What stands out first on this patch of the target? A proline followed directly by a tyrosine, on a helix, with arginines on many sides. The protein is an L-rhamnose mutarotase from Planctomycetota, an enzyme that interconverts the two ring forms of the sugar L-rhamnose.

Target sequence: MVPATSRRSRSYAASSEPRVKTFAQTLDLVDDPDRIAEYERHHASVWPEVLRGLRSIGIRSMRIWRTGPRLFMVFEADDDFDPARDYQAYTDDPRCRAWDDLMRPYQRRIPTADPDDGGWWTTMDLVFDQNAAAETTTEMRTDD

What meets it? A nanobody, a single antibody domain with three variable loops (CDRs). Its residues are numbered simply in order along the chain.

Starting nanobody: EVQLVESGGGLVQAGGSLRLSCVASGILTEGSAFAWYRQPPGNERDWVATIIYGNTGYADSVKGRFTVSRDNAKNTLYLQMNSLEPEDTATYYCWDILPLIWGQGTLVTVSS

Backbone model:
């Protein structure tokens, strides 16, 4: 990555040095209004142990959006975050595992999920990053 | 001070059926949340099924073959296992999710 410049061109680059990764994942809910409402009620008062568990494995922020039965989640984690390794540590906590178990009856894997994947949430591919595109254009002018 | 007792395990031929029971010492309500886990020999415990309110969820490996249910009047959770396969051989545990209580387990052996 080209070193950061002033706010006028790339202020995010100067502020990006806490070294975070962004993940995007998707999952469906059972398409039943009552079950969707229950799912949302649970997430209106998430257990403190779950919030602490997410932070303890290096997750810095997490947001989940819904449209109909479709969920979209974005989370930011420390640069050295490894989902397979670190999510296992999260589920070693009995209270965090209990939360995951509680959510499972509301959830459905999306239709294109890999049946061999053990996880519920499907990781989405990054298709466009505005700032990375700007950085790539700068690098190409110097290299290609 | 065991509060959950599983039963109904045993030896069964492939293609057969078993019904596991888990009796809870407390009163069950619709908000009580339970799961079944299983531990194959030499492996970790794997999630099998969860029930809360009338909502059920199943691991992909058991969907269509296993059914979780409960009878609150009897304080009992059930796992009906049909079309059993040798890969279903495991110790099965019931798990009372909210108070974090495990049962002692019941062994299921499926012979080929």
């Amino acid at each position: 990555m080209v070193p950061a410049t002033s706010r006028r061109s790339r202020s995010y680059a100067a502020s990006s040095e806490p070294r975070v990764k962004t993940f995007a994942q998707t999952l469906d809910l059972v398409d039943d209004p009552d079950r969707i409402a229950e799912y949302e009620r649970h997430h209106a008062s998430v257990w403190p142990e779950v919030l602490r568990g997410l932070r303890s494995i290096g997750i810095r922020s997490m947001r989940i959006w819904r449209t109909g039965p479709r969920l979209f989640m974005v989370f930011e984690a420390d640069d050295d975050f490894d989902p397979a390794r670190d999510y296992q540590a999260y589920t070693d906590d009995p209270r965090c595992r209990a939360w995951d178990d509680l959510m499972r009856p509301y959830q459905r894997r999306i239709p294109t999920a890999d049946p061999d994947d053990g996880g519920w949430w499907t990781t989405m591919d990054l298709v466009f990053d505005q700032n990375a595109a700007a950085e790539t254009t700068t690098e190409m002018r110097t290299d290609d | 001070e065991v509060q959950l007792v599983e039963s109904g395990g045993g030896l069964v031929q492939a293609g057969g059926s078993l019904r596991l029971s888990c009796v809870a010492s407390g009163i069950l309500t619709e908000g009580s949340a339970f799961a079944w886990y299983r531990q194959p020999p030499g492996n970790e415990r794997d999630w099998v099924a969860t029930i809360i309110y009338g909502n059920t969820g199943y691991a992909d490996s058991v969907k269509g073959r296993f059914t979780v249910s409960r009878d609150n009047a009897k304080n009992t959770l059930y796992l009906q296992m049909n079309s059993l396969e040798p890969e279903d051989t495991a110790t099965y545990y019931c798990w009372d999710i909210l108070p974090l209580i495990w049962g002692q387990g019941t062994l299921v052996t499926v012979s080929s």

How does the starting nanobody sit? The target's proline is Pro105 and the tyrosine Tyr106. Binder residues Thr50 and Ile52, in CDR2, pack there, while Asn55 hydrogen-bonds to target Arg35. In CDR3, Leu98 and Leu100 cover target Trp47, Pro94 and Arg95. From the framework, binder Tyr37 bonds to target Asp101, and Asp60 forms a salt bridge with target Arg109.

Is any of this measured? No: the structures and the shifts in binding alike are computed, and no experiment has tested them.

### Ile52 to Arg, with Asn55 to Ser

In CDR2, Ile52 packs on target Pro105 and Tyr106, and Asn55 hydrogen-bonds to target Arg35. Is changing them to Arg and Ser beneficial, detrimental or neutral?

Detrimental, and by a large predicted margin, so the starting design remains the best design so far. The model finds no dependable placement for either new side chain. Perhaps a charged arginine suits the proline and tyrosine less well than a greasy isoleucine, though the pair can't be untangled.

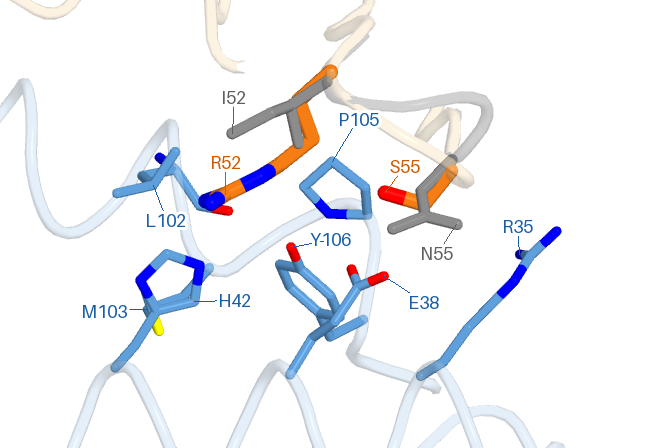
Ile52 to Arg and Asn55 to Ser, old side chains gray and new ones orange, laid onto the earlier pose near target residues in blue, including Arg35, Pro105 and Tyr106. Here and below, any dashes link polar atoms that lie close in one sampled model; some don't hold up in repeat predictions, and the text doesn't count them.

### Thr50 to Arg

Thr50 lies at the start of CDR2, its small side chain against target Pro105. Is the design with Arg here a stronger binder than the best so far?

No, it is predicted to be a much weaker one, and Thr50 stays. Arg50 has no reliable position in the model. A likely reason is charge: the new arginine arrives in a neighborhood already rich in target arginines, such as Arg104.

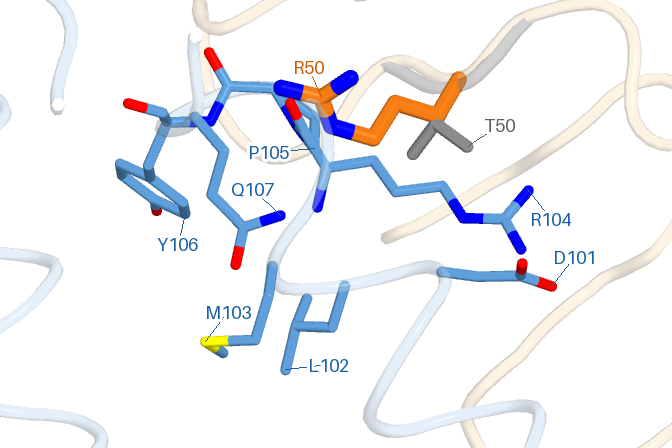
Thr50 to Arg, laid onto the earlier pose, with target Asp101, Arg104, Pro105 and Tyr106.

### Thr50 to Phe, with Gly57 to Arg

Thr50 again touches target Pro105, while Gly57, at the far end of CDR2, has no steady contact. Which direction does binding move when they become Phe and Arg?

Sharply downward, by prediction, and neither change is kept. Neither new residue can be placed with any certainty, so there are no new contacts to read. Both side chains are far bulkier than those they replace, which may be more than this spot accommodates, but the design doesn't show which one matters.

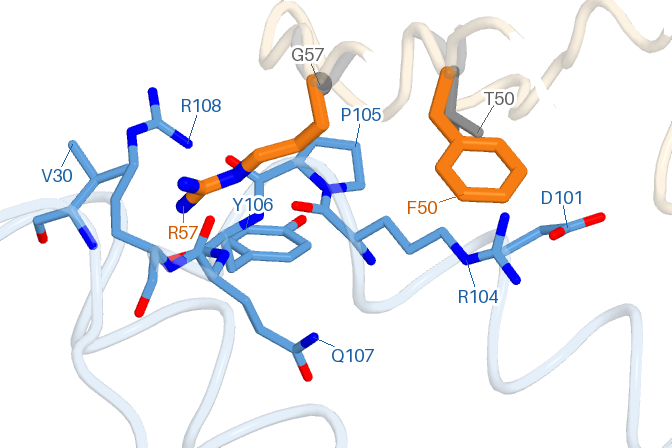
Thr50 to Phe and Gly57 to Arg, laid onto the earlier pose, with target Val30, Asp101, Arg104 and Pro105.

### Leu28 to Ile

Leu28 belongs to CDR1 and has no steady contact with the target. Would swapping it for Ile, a side chain of the same size but a different shape, be a step backward?

No, a step forward: binding is predicted to improve, and Ile28 is carried into the new best design so far. Ile28 makes no steady target contact either, so the contacts leave the gain unexplained.

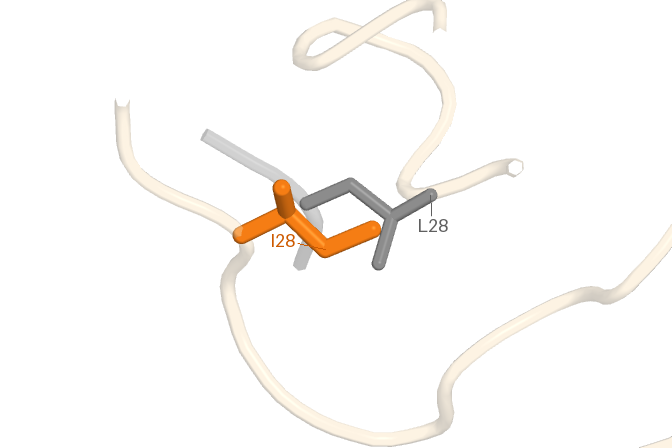
Leu28 to Ile, with no target residue close enough to be drawn.

### Ile52 to Phe, with Gly57 to Leu

In the best design so far, Ile52 packs on target Leu102 and Tyr106, and Gly57 only grazes Pro105. When you have a moment, how does the design with Phe52 and Leu57 compare in its affinity for the target?

It falls far short in the predictions, so Ile52 and Gly57 remain. The model gives no trustworthy position for either newcomer. Both are greasy but larger, so crowding is a plausible cause, with the blame impossible to divide.

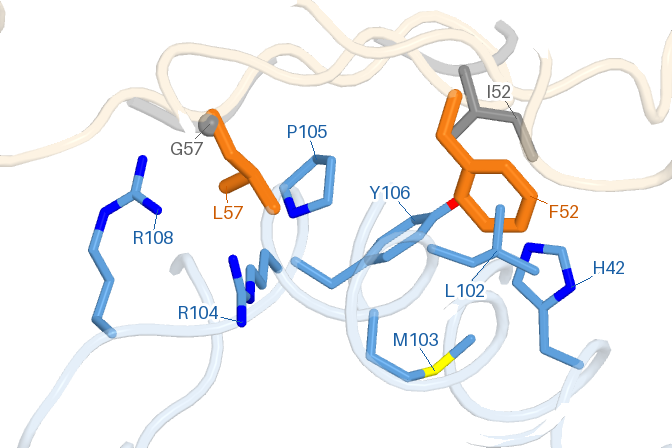
Ile52 to Phe and Gly57 to Leu, laid onto the earlier pose, with target Leu102, Arg104, Pro105 and Tyr106.

### Ser32 to Asn

Ser32 sits in CDR1, without a steady contact to the target. What happens to affinity when it becomes Asn, which is also polar but larger?

Affinity is predicted to fall steeply, and Ser32 is retained. Asn32 isn't placed reliably, and since the serine had no contact to lose, nothing at the interface accounts for the drop.

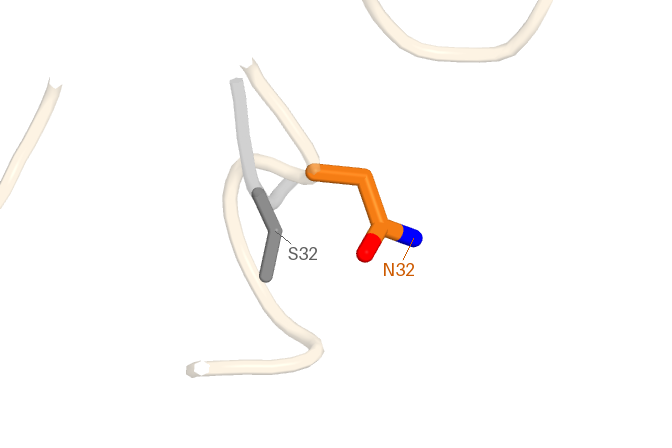
Ser32 to Asn, with no target residue close enough to be drawn.

### Leu98 to Asp, with Leu100 to Glu

Both leucines are in CDR3. Leu98 packs on target Trp47 while its backbone hydrogen-bonds to Arg95; Leu100 packs on Pro94 and Arg95. Would you call the change to two acids beneficial, detrimental or neutral?

Detrimental, again with a large predicted loss, so both leucines stay. Neither acid has a settled position. Arg95 might seem to invite negative charge, but the likelier story is that the pair gives up greasy surface that suited Trp47 and Pro94.

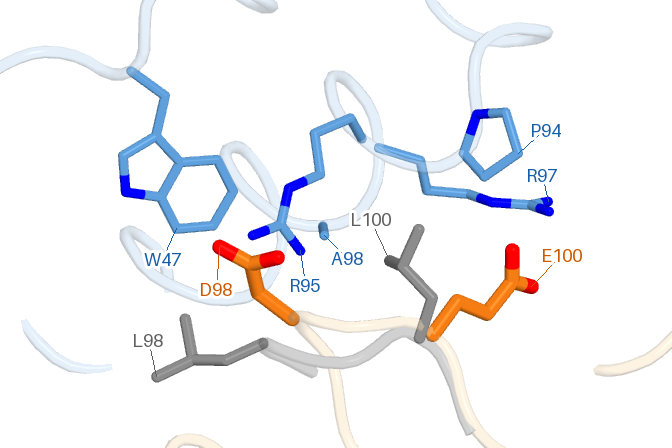
Leu98 to Asp and Leu100 to Glu, laid onto the earlier pose, with target Trp47, Pro94, Arg95 and Arg97.

### Glu30 to Asp, with Gly57 to Ala

Glu30, in CDR1, has no steady target contact, and Gly57 just grazes Pro105. Is the design with Asp30 and Ala57 a stronger binder?

Yes, it is predicted to be stronger, and both changes join the best design so far. Asp30 still touches nothing steadily, whereas Ala57 now packs on target Arg104 and Pro105. That small added contact may help, though the two changes are never tested apart.

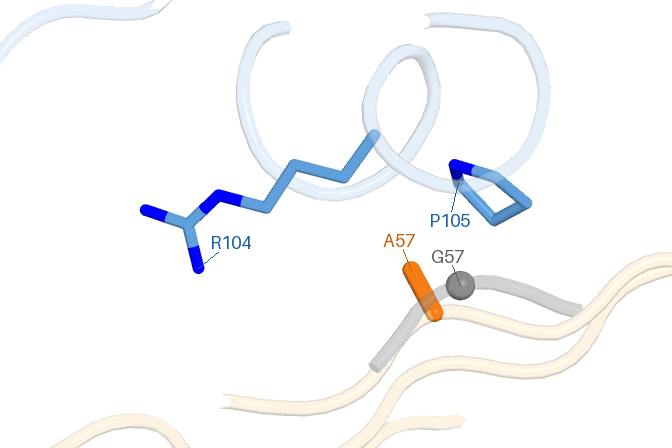
Gly57 to Ala, with target Arg104 and Pro105.

### Gly54 to Arg

Gly54 lies at the tip of CDR2, with only a slight touch on target Arg35. Which way does binding go when an arginine takes its place?

Downward, and a long way, according to the model, so Gly54 stays. Arg54 finds no dependable position. Repulsion is a reasonable guess, since the new positive charge sits near the positive Arg35.

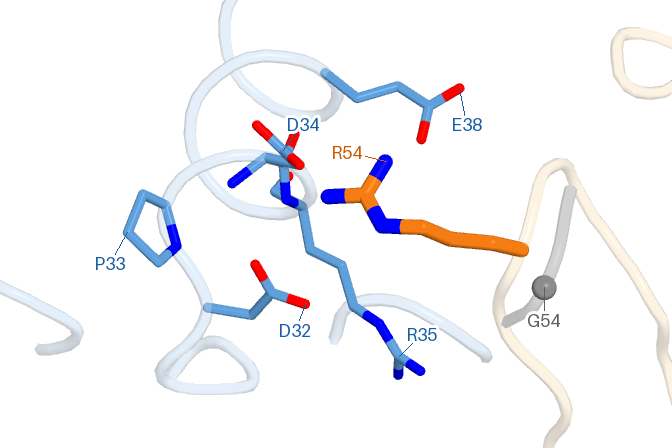
Gly54 to Arg, laid onto the earlier pose, with target Asp32, Asp34, Arg35 and Glu38.

### Gly54 to Pro

At the same position, the flexible glycine could instead become a rigid proline. Would that be a step backward from the best design so far?

Yes, binding is predicted to worsen, though less drastically than with arginine, and the glycine is kept again. Pro54 has the same slight touch on Arg35, but its neighbors lose ground: Ile52 no longer packs on target Tyr106, nor Tyr53 on Glu38. Proline's stiffness may disturb the loop.

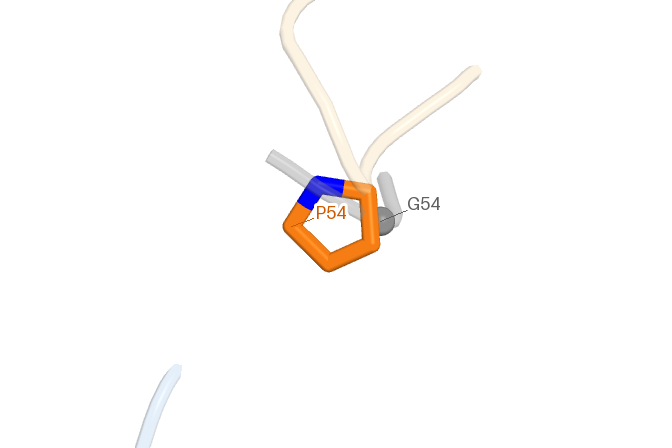
Gly54 to Pro, with no target residue close enough to be drawn.

### Asn55 to Arg

In the current best, CDR2 residue Asn55 hydrogen-bonds to target Arg35 and Glu38 and packs on Arg35 and Pro105. How, if you have a moment to look, does the Arg55 design compare in affinity?

It falls well short of the best design so far in the predictions, and Asn55 remains. The model can't settle where Arg55 goes. Placing a positive charge beside Arg35 is the probable problem, even with the negative Glu38 close by.

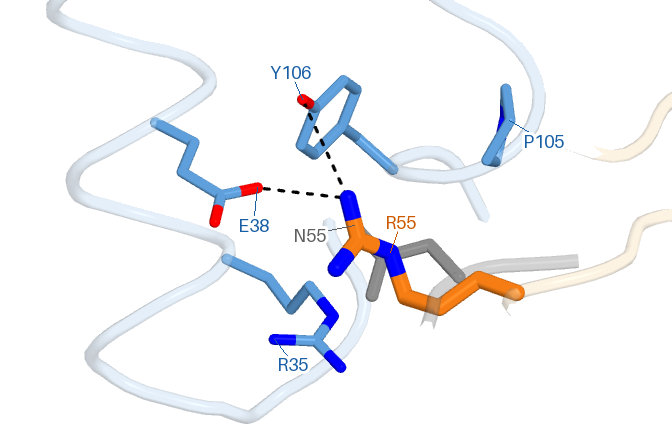
Asn55 to Arg, with target Arg35, Glu38, Pro105 and Tyr106.

### Ile52 to Phe, with Leu100 to Val

Ile52 packs on target Pro105 and Tyr106, and Leu100 on Pro94 and Arg95. What happens to affinity when the first grows to Phe and the second shrinks to Val?

Affinity is predicted to drop greatly, so neither change is kept. Neither side chain has a position worth trusting. All the residues involved are greasy, which hints that size and shape matter here as well as character, but the two changes can't be separated.

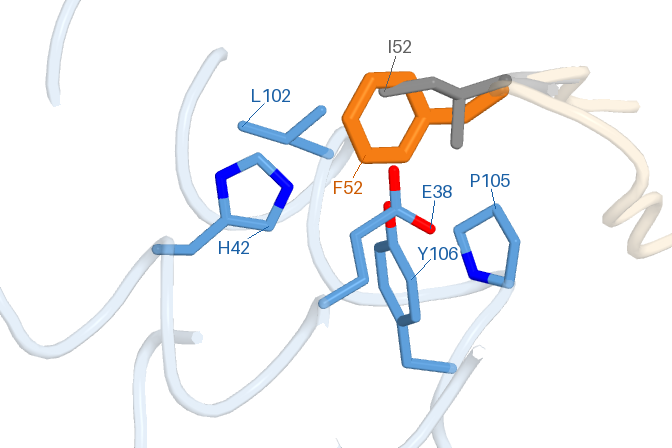
Ile52 to Phe, laid onto the earlier pose, with target Glu38, Leu102, Pro105 and Tyr106.

### Tyr53 to Thr, with Gly54 to Trp

Tyr53, in CDR2, packs on target Glu38, and its neighbor Gly54 barely reaches Arg35. Is trading them for Thr and Trp beneficial, detrimental or neutral?

Beneficial, by prediction, and both changes enter the new best design so far. Thr53 has no steady contact, but Trp54 packs on target Val30, Arg35 and Tyr106. Asn55 gives up its contacts with Arg35 and its bond to Glu38, and its side chain now hydrogen-bonds to the backbone of Pro105. The broad aromatic surface of Trp54 probably repays those losses, though the pair is only tested together.

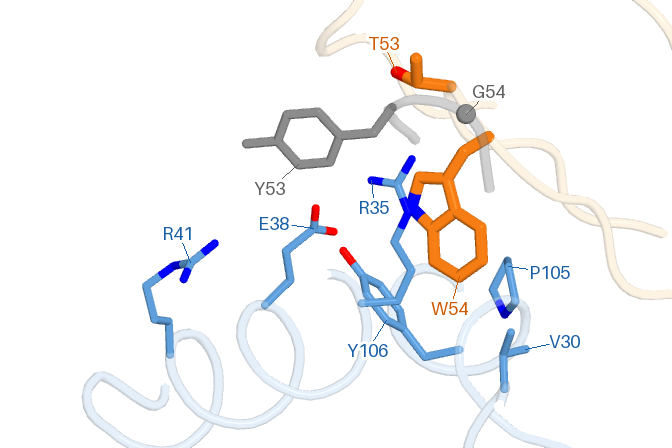
Tyr53 to Thr and Gly54 to Trp, with target Val30, Arg35, Glu38 and Tyr106.

### Ile52 to Arg, with Leu98 to Phe

Ile52 rests on target Pro105 and Tyr106; Leu98 packs on Trp47, with its backbone bonded to Arg95. Is the design with Arg52 and Phe98 a stronger binder?

No, it is predicted to be far weaker, and both original residues stay. No firm placement emerges for either replacement. Arginine's charge again seems a poor match for the proline and tyrosine, while Phe98's share of the loss is unknown.

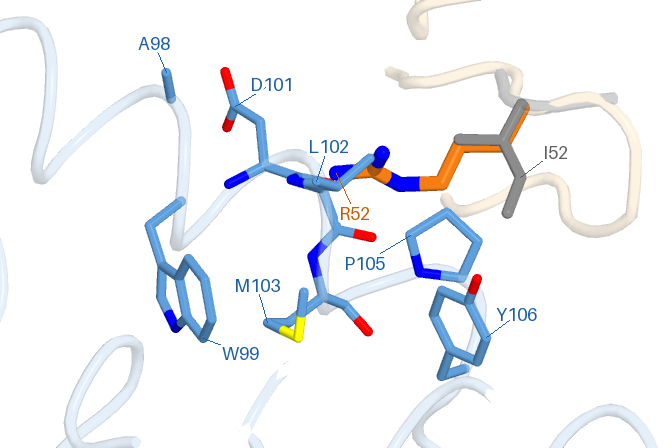
Ile52 to Arg, laid onto the earlier pose, with target Asp101, Leu102, Pro105 and Tyr106.

### Ile52 to Val, with Leu98 to Trp

The same two positions can change more gently at one end and more boldly at the other: Ile52 loses a little bulk, and Leu98 gains a lot. Where does binding head?

Far downward in the model, so Ile52 and Leu98 are retained. Val52 only brushes Pro105 and no longer packs on Tyr106. Trp98 still packs on Trp47, but the backbone bond to Arg95 is gone, and Trp54 loses Val30. Valine's smaller size may explain its weaker contact; the overall loss belongs to the pair.

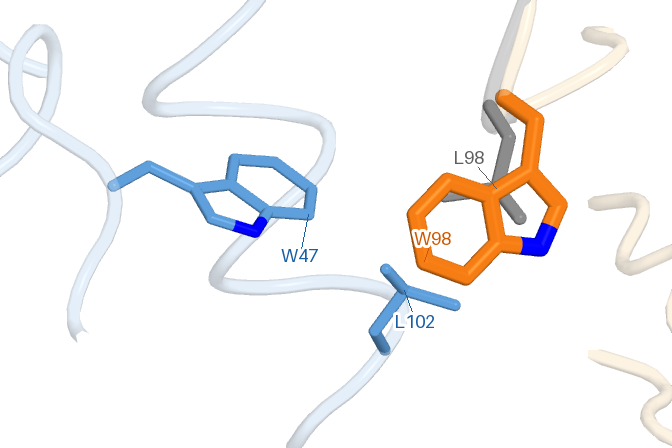
Leu98 to Trp, with target Trp47 and Leu102.

### Where the designs arrive

Which design ends up best? The one carrying Ile28, Asp30, Thr53, Trp54 and Ala57, predicted to bind far better than the starting nanobody. Confidence in its modeled interface is moderate.

Best design: EVQLVESGGGLVQAGGSLRLSCVASGIITDGSAFAWYRQPPGNERDWVATIITWNTAYADSVKGRFTVSRDNAKNTLYLQMNSLEPEDTATYYCWDILPLIWGQGTLVTVSS

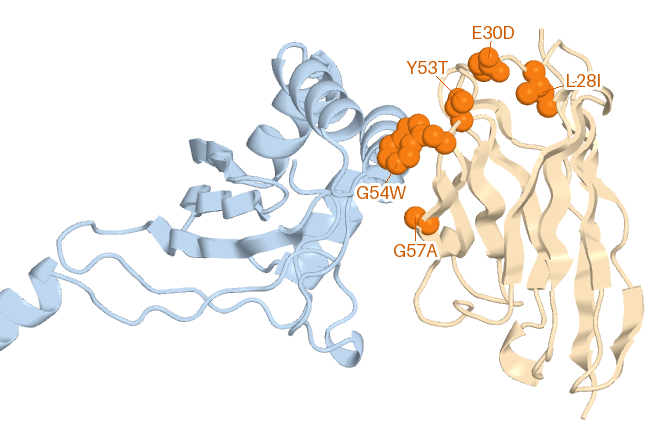
The whole complex, target pale blue and binder pale orange, with the side chains that differ from the start as orange spheres.

### What this target wants from a binder

Which binder positions carry the predicted interface? Chiefly CDR2 and CDR3. Around target Pro105 and Tyr106, the predictions favor a small Thr50 and a greasy, mid-sized Ile52. Arg, Phe and Val at position 52 all appear in losing designs, though always alongside another change.

What suits the rest of CDR2? Position 54 favors a broad aromatic such as Trp, tested only with Thr53, over Arg or Pro. Position 55 favors a polar, uncharged Asn; Arg fares badly alone, and Ser only in a pair. Position 57 seems to prefer a small Ala, whereas Arg and Leu both appear in losing pairs.

And CDR3? Leucine at 98 and 100 looks best against Trp47, Pro94 and Arg95, but every alternative there was also tested in a pair. In the framework, Tyr37 and Asp60 keep their partners, Asp101 and Arg109, and are never varied.

What should a designer avoid? Above all, adding arginine to CDR2, since the target's side is already rich in positive charge: every design that does so is predicted to lose heavily. Swapping CDR3's greasy residues for acids also looks unwise. CDR1 calls for caution, because Ile28 helps and Asn32 hurts in the predictions without any contact to say why.